# Substitutions in a nanobody against a Deinococci four helix bundle protein

A helical glutamine, hydrogen-bonded to the backbone of two nanobody loops, lay at the heart of the site on this four helix bundle protein from Deinococci. All structures and binding outcomes described here were computed by a predictive model, and none was measured.

Target sequence: MDKQRKARPLSSNGFFGFEQLEVYHLSVALSVQVYQLSEAFPEKERFGLTSQLRRAANSIALNIAEGKGRSSDKDFCRFLYQARGSLLETVCSLHLAVELGFLQQAAVQPLYDQASTLNGKLNALLKSLDTNFNRTLTIDHGP

Starting nanobody: QVQLVESGGGLVQPGRSLRLSCAASGYTIRYLILAWYRQAPGKQRELVASITVNGKANYADSVKGRFTISRDNGKNTVYLQMNSLKPEDTAVYYCNVLFSGYWGQGTQVTVSS

A model of the two together, with the target as the first chain:
């Protein structure tokens, strides 16, 4: 019986700033489950829809991590919008997989629901940063 | 290595209830879609229920209205409340991260008079 190795921190207590973000952890989890789901796709799609779906899903987390490393909230927002775009691409690719007969709708529904949750949290974070960004800029521009 | 340990199965009469538990160790389930599956003898494993991080659940038609999936992230645990049990619910029940290929021992549920 193997002892369970303690997983690396993927939590709000992680060392890197992006590890403190719920949207980062949700996006990583979504990518993991996309990889697992897409194992069932036809082999002929290895470099087609399978690759495209996995790239889109991975880009969500990667954009969040890169944006969090930027020096300003304005730059962070730019990357969060890119992450949201990648999230939409992921959802579209899942819809394509259903329409192409690679998946049944029932199999995709939990990922669709999780993607909807992530989308809402990304929007809330963007709104929060936009409010801070606007407060910072009101000295220069006024409402 | 990740471990998922199911418990709470048993032998019950039709119409009765059971509550299954699944404790995760070695990682947090907080951000994952979790699921219960079952496998009756001679049949393929089937998805019974899934639950998102915000608690939105999806159910197989055969259990909808009778089974309830829930999660407690603080206890790193997922549950399946099974009401109005029928003989056709007899199976080994497994919890898992949705779509994962790694399986625990499961817990046997037998519904028989």
């Amino acid at each position: 019986m193997d002892k369970q190795r303690k997983a690396r921190p993927l939590s709000s207590n992680g060392f890197f700033g992006f590890e403190q973000l719920e949207v980062y952890h949700l996006s990583v989890a979504l990518s993991v489950q996309v990889y697992q789901l897409s194992e069932a796709f036809p082999e002929k799609e290895r470099f087609g829809l399978t690759s495209q779906l996995r790239r889109a899903a991975n880009s969500i987390a990667l954009n969040i991590a890169e944006g969090k490393g930027r020096s300003s909230d304005k730059d962070f927002c730019r990357f969060l919008y890119q992450a949201r775009g990648s999230l939409l691409e992921t959802v579209c690719s899942l819809h394509l997989a259903v329409e192409l007969g690679f998946l049944q709708q029932a199999a995709v529904q939990p990922l669709y629901d999780q993607a909807s949750t992530l989308n809402g949290k990304l929007n809330a974070l963007l709104k929060s940063l936009d409010t801070n960004f606007n407060r910072t800029l009101t000295i220069d521009h006024g409402p | 290595q990740v471990q998922l340990v199911e418990s709470g199965g048993g032998l019950v009469q039709p119409g009765r209830s059971l509550r299954l538990s699944c404790a995760a160790s070695g990682y947090t389930i907080r951000y994952l879609i979790l699921a219960w599956y079952r496998q009756a003898p001679g049949k393929q494993r089937e998805l019974v229920a899934s639950i998102t991080v915000n608690g939105k659940a999806n159910y197989a038609d055969s259990v909808k209205g009778r089974f309830t999936i829930s999660r407690d992230n603080g206890k790193n645990t997922v549950y399946l409340q099974m009401n109005s049990l029928k003989p056709e619910d007899t199976a080994v029940y497994y919890c898992n991260v949705l779509f994962s290929g790694y399986w625990g021992q499961g817990t046997q549920v037998t519904v028989s008079s």

Numbering ran sequentially along each chain, without an antibody scheme, making that glutamine target Q33. Each mutant was built from and compared with the working design, the best nanobody up to that point.

## 1. Y27V and L98N

Binder Y27 in CDR1 had no stable contact, while L98 in CDR3 rested on target P110 and hydrogen-bonded through its backbone to target Q33. The substitutions were predicted to weaken binding greatly. No reliable pose emerged, possibly because asparagine removed a nonpolar surface from beside the proline.

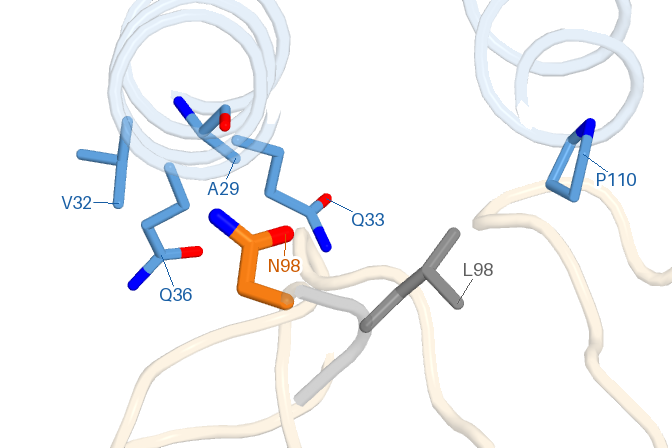
L98N overlaid on the earlier pose near target Q33 and P110, with the old side chain gray, the new one orange and target residues blue. Here and below, any dashes link polar atoms that lie close in one sampled model; a bond that most other predictions lack is treated as absent in the text.

## 2. K56R and L98S

Binder K56 in CDR2 formed a salt bridge with target D113, and L98 touched target Q33 and P110. Set against the working design, the mutant's computed affinity came out far behind. Its placement was uncertain. Since arginine kept the charge, losing leucine seemed the likelier cause.

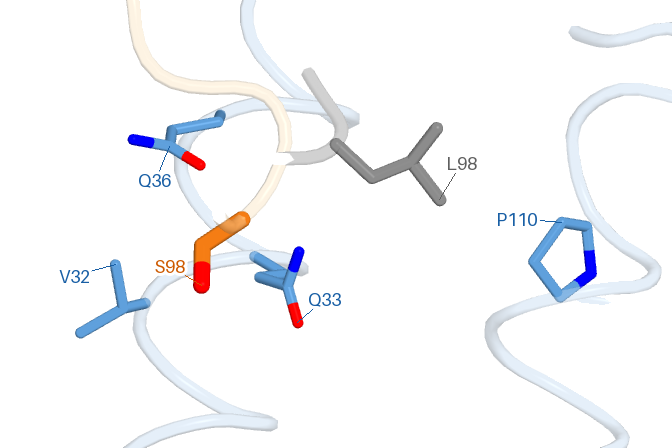
L98S overlaid on the earlier pose near target Q33, Q36 and P110.

## 3. T52D and F99V

Binder T52 in CDR2 lay against target D113 and Q114, and F99 in CDR3 against target Q33, Q36, L37, A107 and L111. The mutant was predicted to bind far worse. No dependable complex was obtained. Aspartate may have repelled target D113, and valine was probably too small to replace the ring.

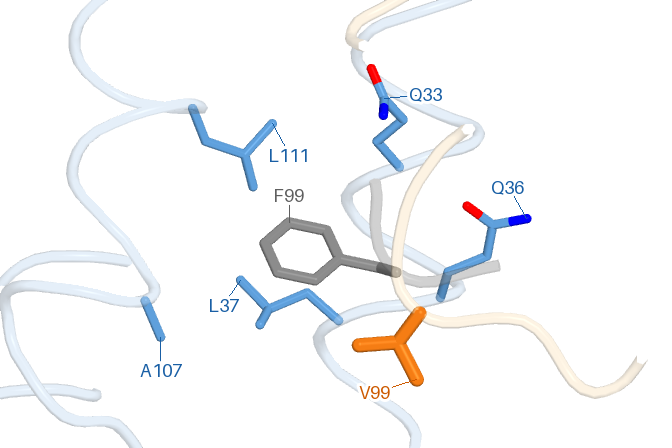
F99V overlaid on the earlier pose near target Q36, L37 and L111.

## 4. Y31N and N58D

Binder Y31 in CDR1 covered target H25 and L26, with a backbone hydrogen bond to target Q114. N58 in CDR2 hydrogen-bonded to target D113. With both replaced, modelled affinity fell sharply. The pose was unresolved, but lost aromatic packing and repulsion between aspartates were both plausible causes.

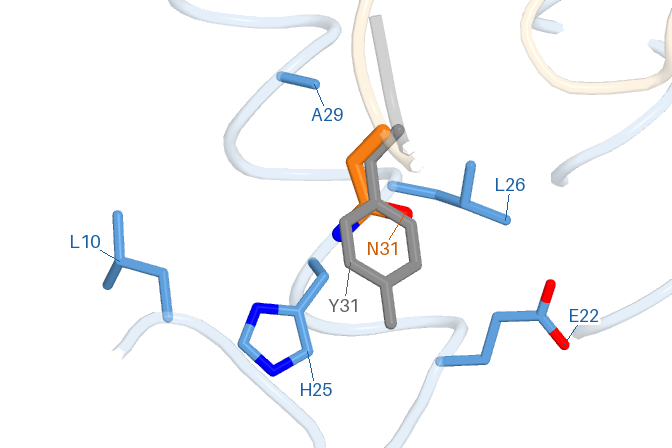
Y31N overlaid on the earlier pose near target H25 and L26.

## 5. S50A and L98H

Binder S50 in CDR2 and L98 both touched target P110. The affinity prediction was a decline from the working design. The new contacts could not be trusted, although a polar imidazole may have suited the proline less than leucine did.

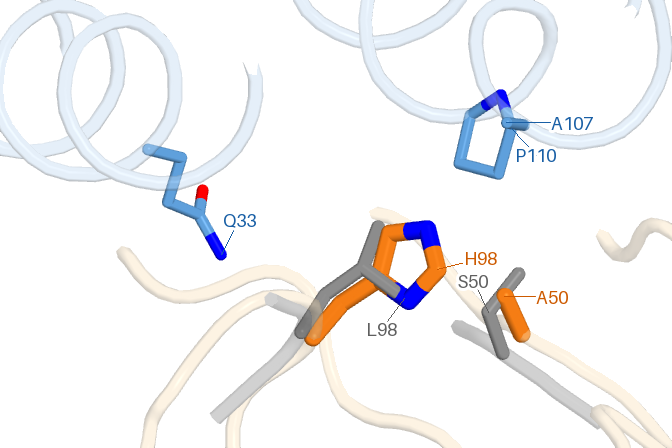
L98H and S50A with target Q33, A107 and P110.

## 6. Y31N and L98F

This mutant changed the binder's tyrosine at target H25 and L26 and its leucine at target P110. Binding was predicted to weaken greatly, and no clear pose was found. Keeping position 98 hydrophobic was therefore not enough alongside Y31N, though either substitution could have been responsible.

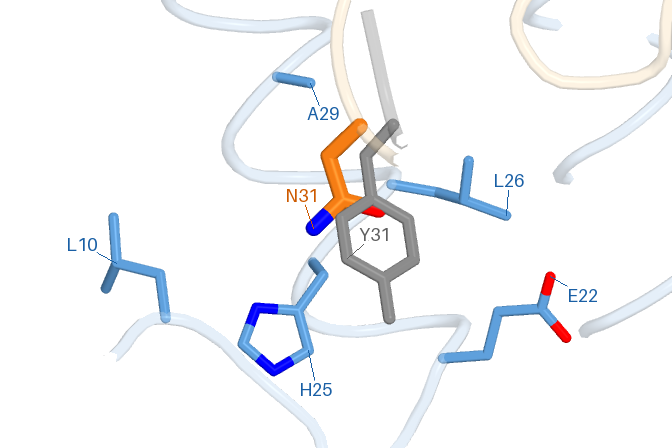
Y31N overlaid on the earlier pose near target E22, H25, L26 and A29.

## 7. S50L and N54S

In CDR2, binder S50 met target P110 and N54 met target T117. The mutant's predicted affinity came out far behind, leaving the starting nanobody as the working design. Leucine may have crowded the proline, but there was no reliable pose in which to check.

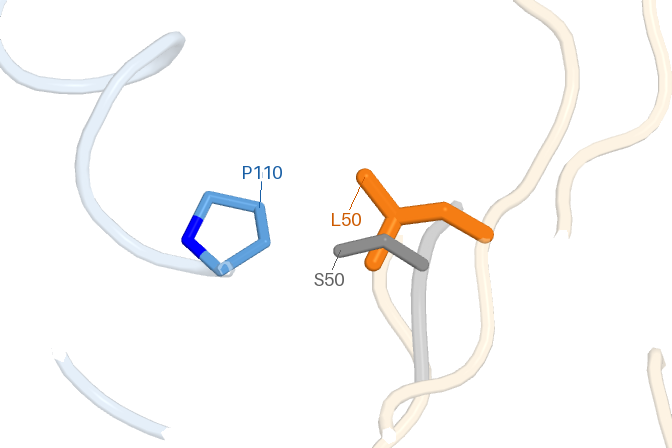
S50L beside target P110.

## 8. L32F and N54A

Binder L32 in CDR1 touched only target A29, and N54 lay against target T117. Relative to the working design, the mutant was predicted to bind far better, and both substitutions were carried forward.

Binder F32 spanned target A29, V32 and Q33, while A54 still touched target T117. The ring's wider coverage of the helix probably explained the gain, although neither substitution was tested alone.

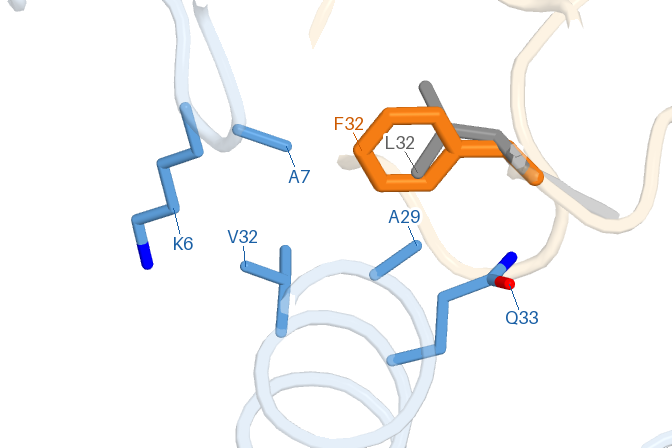
L32F with target A29, V32 and Q33.

## 9. A54H and S100A

Binder A54 touched target T117, and S100 in CDR3 grazed target R5 and Q36. Modelled affinity was roughly preserved, and the substitutions were not kept.

Binder H54 still met target T117, and A100 brushed target Q36. Elsewhere, binder Y31 lost its hydrogen bond to target Q114, and V97 its contact with target Q33. Position 54 appeared tolerant of size.

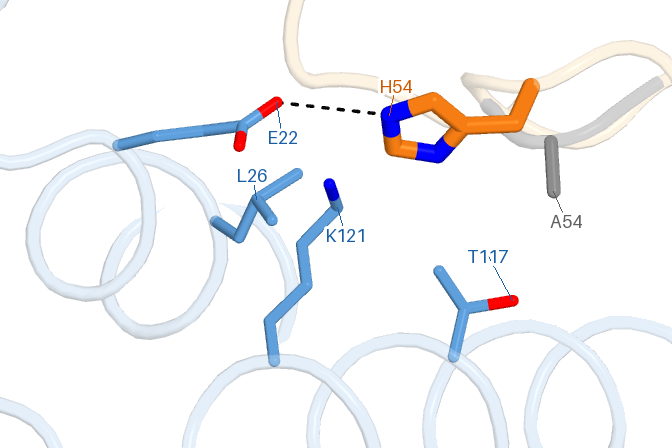
A54H with target E22, L26, T117 and K121.

## 10. Y31S and F99M

The ring of binder Y31 lay on target H25 and L26, and that of F99 on target Q36, L37 and L111. The affinity prediction was a steep decline. The nanobody could not be placed with confidence, suggesting that at least one ring was important.

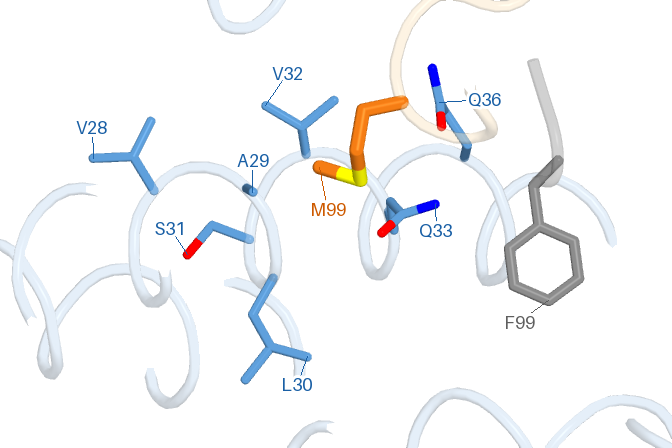
F99M overlaid on the earlier pose near target V32, Q33 and Q36.

## 11. Y31F and K56N

Binder Y31 contacted target H25, L26 and Q114, while K56 paired with target D113. The substitutions were predicted to weaken binding greatly.

Binder F31 kept the tyrosine's contacts, but N56 scarcely reached target D113. Loss of the salt bridge with this shorter, neutral side chain was the likelier explanation.

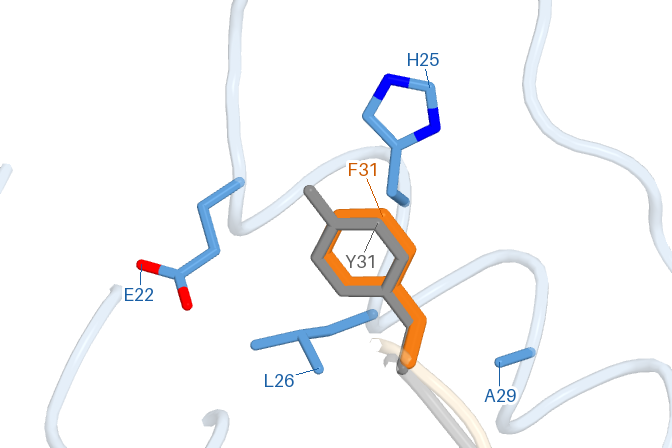
Y31F with target H25 and L26.

## 12. N58Y and S100D

Binder N58 hydrogen-bonded to target D113, and S100 made only glancing contact with target R5 and Q36. The mutant's computed affinity came out ahead, and it became the working design.

Binder Y58 retained a hydrogen bond to target D113 and added packing against target Q109 and P110. Binder D100 formed salt bridges with target R5 and R8 and a hydrogen bond to target Q36. The added ring, the complementary charge or both could have helped.

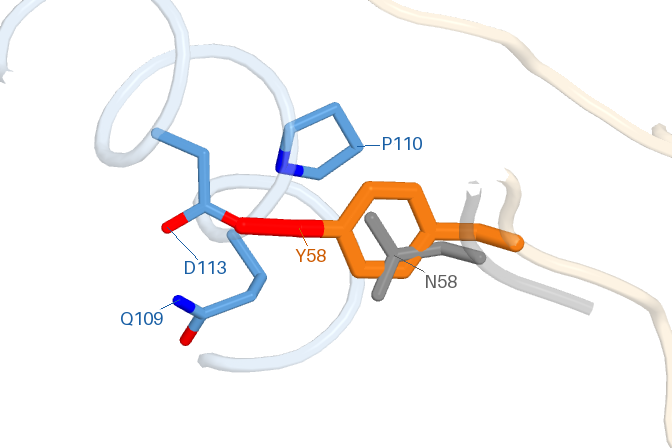
N58Y with target Q109, P110 and D113.

## 13. I33H and K56R

Binder I33 in CDR1 sat among target Q33, P110, L111 and Q114, its backbone bonded to the first of these. K56 held the salt bridge to target D113. The mutant was predicted to bind far worse and had no trustworthy pose. Histidine probably fitted this partly nonpolar site poorly, though arginine could also have contributed.

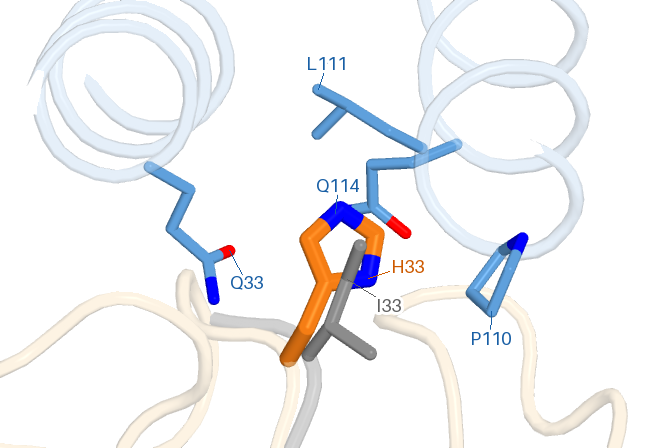
I33H overlaid on the earlier pose near target Q33, P110, L111 and Q114.

## 14. Y27D and F99L

In the working design, binder Y27 now touched target P9, and F99 touched target Q36 and L37. With these substitutions, modelled affinity dropped steeply.

The pose shifted, binder D27 made no lasting contact, L99 reached only target L37, and D100 stopped packing against target Q36. Removing either ring may have unsettled the interface.

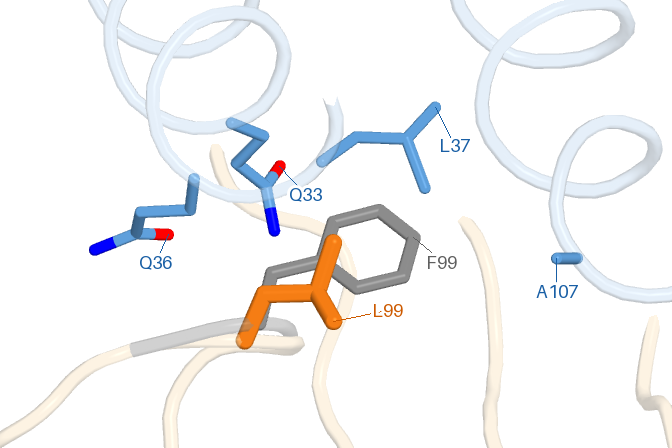
F99L with target Q33, Q36, L37 and A107.

## 15. V53S and F99Y

Binder V53 in CDR2 lay against target L26 and Q114, with a backbone hydrogen bond to the latter. F99 touched target Q36 and L37. The affinity prediction was an improvement, and both substitutions were kept.

Binder S53 retained the backbone bond and traded its packing for a further hydrogen bond to target Q114. Binder Y99 contacted target Q33, Q36, L37 and L111 and hydrogen-bonded to the backbone of target A107. Either new hydroxyl may have accounted for the gain.

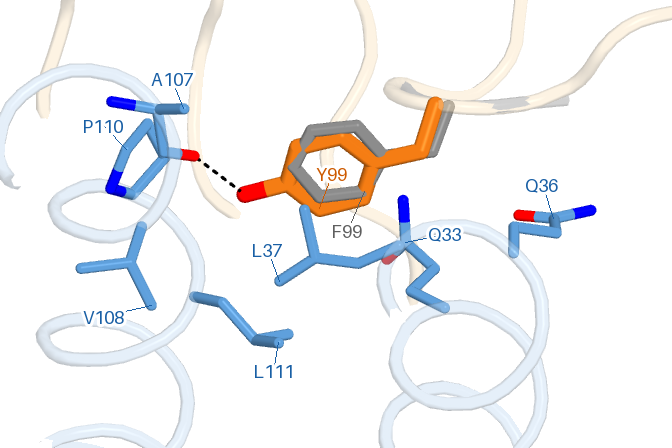
F99Y with target Q33, Q36, L37, A107 and L111.

## The resulting design

The best design overall carried L32F, V53S, N54A, N58Y, F99Y and S100D. Its interface was modelled with confidence, and it was predicted to bind far better than the starting nanobody.

Final sequence: QVQLVESGGGLVQPGRSLRLSCAASGYTIRYFILAWYRQAPGKQRELVASITSAGKAYYADSVKGRFTISRDNGKNTVYLQMNSLKPEDTAVYYCNVLYDGYWGQGTQVTVSS

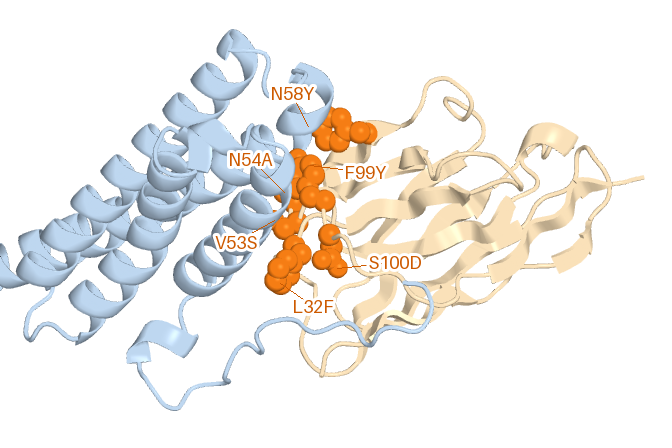
The final complex, with the target pale blue, the binder pale orange and side chains that differ from the start as orange spheres.

## What the predictions favored

Because substitutions came in pairs, preferences at single positions remained inferences. The predictions favored aliphatic binder residues I33 and L98 against target P110, with their backbones bonded to target Q33. Around them they favored aromatic rings: Y31 on target H25 and L26, F32 on target A29 and V32, Y58 on target Q109 and P110, and Y99 on target L37 and L111. Polar partners completed the interface, with binder K56 at target D113, D100 at target R8 and Q36, and S53 at target Q114.

The predictions disfavored mutants that replaced binder I33, K56 or L98, removed a ring at 27, 31 or 99, added bulk at 50, or placed an acid at 52 or 58 beside target D113.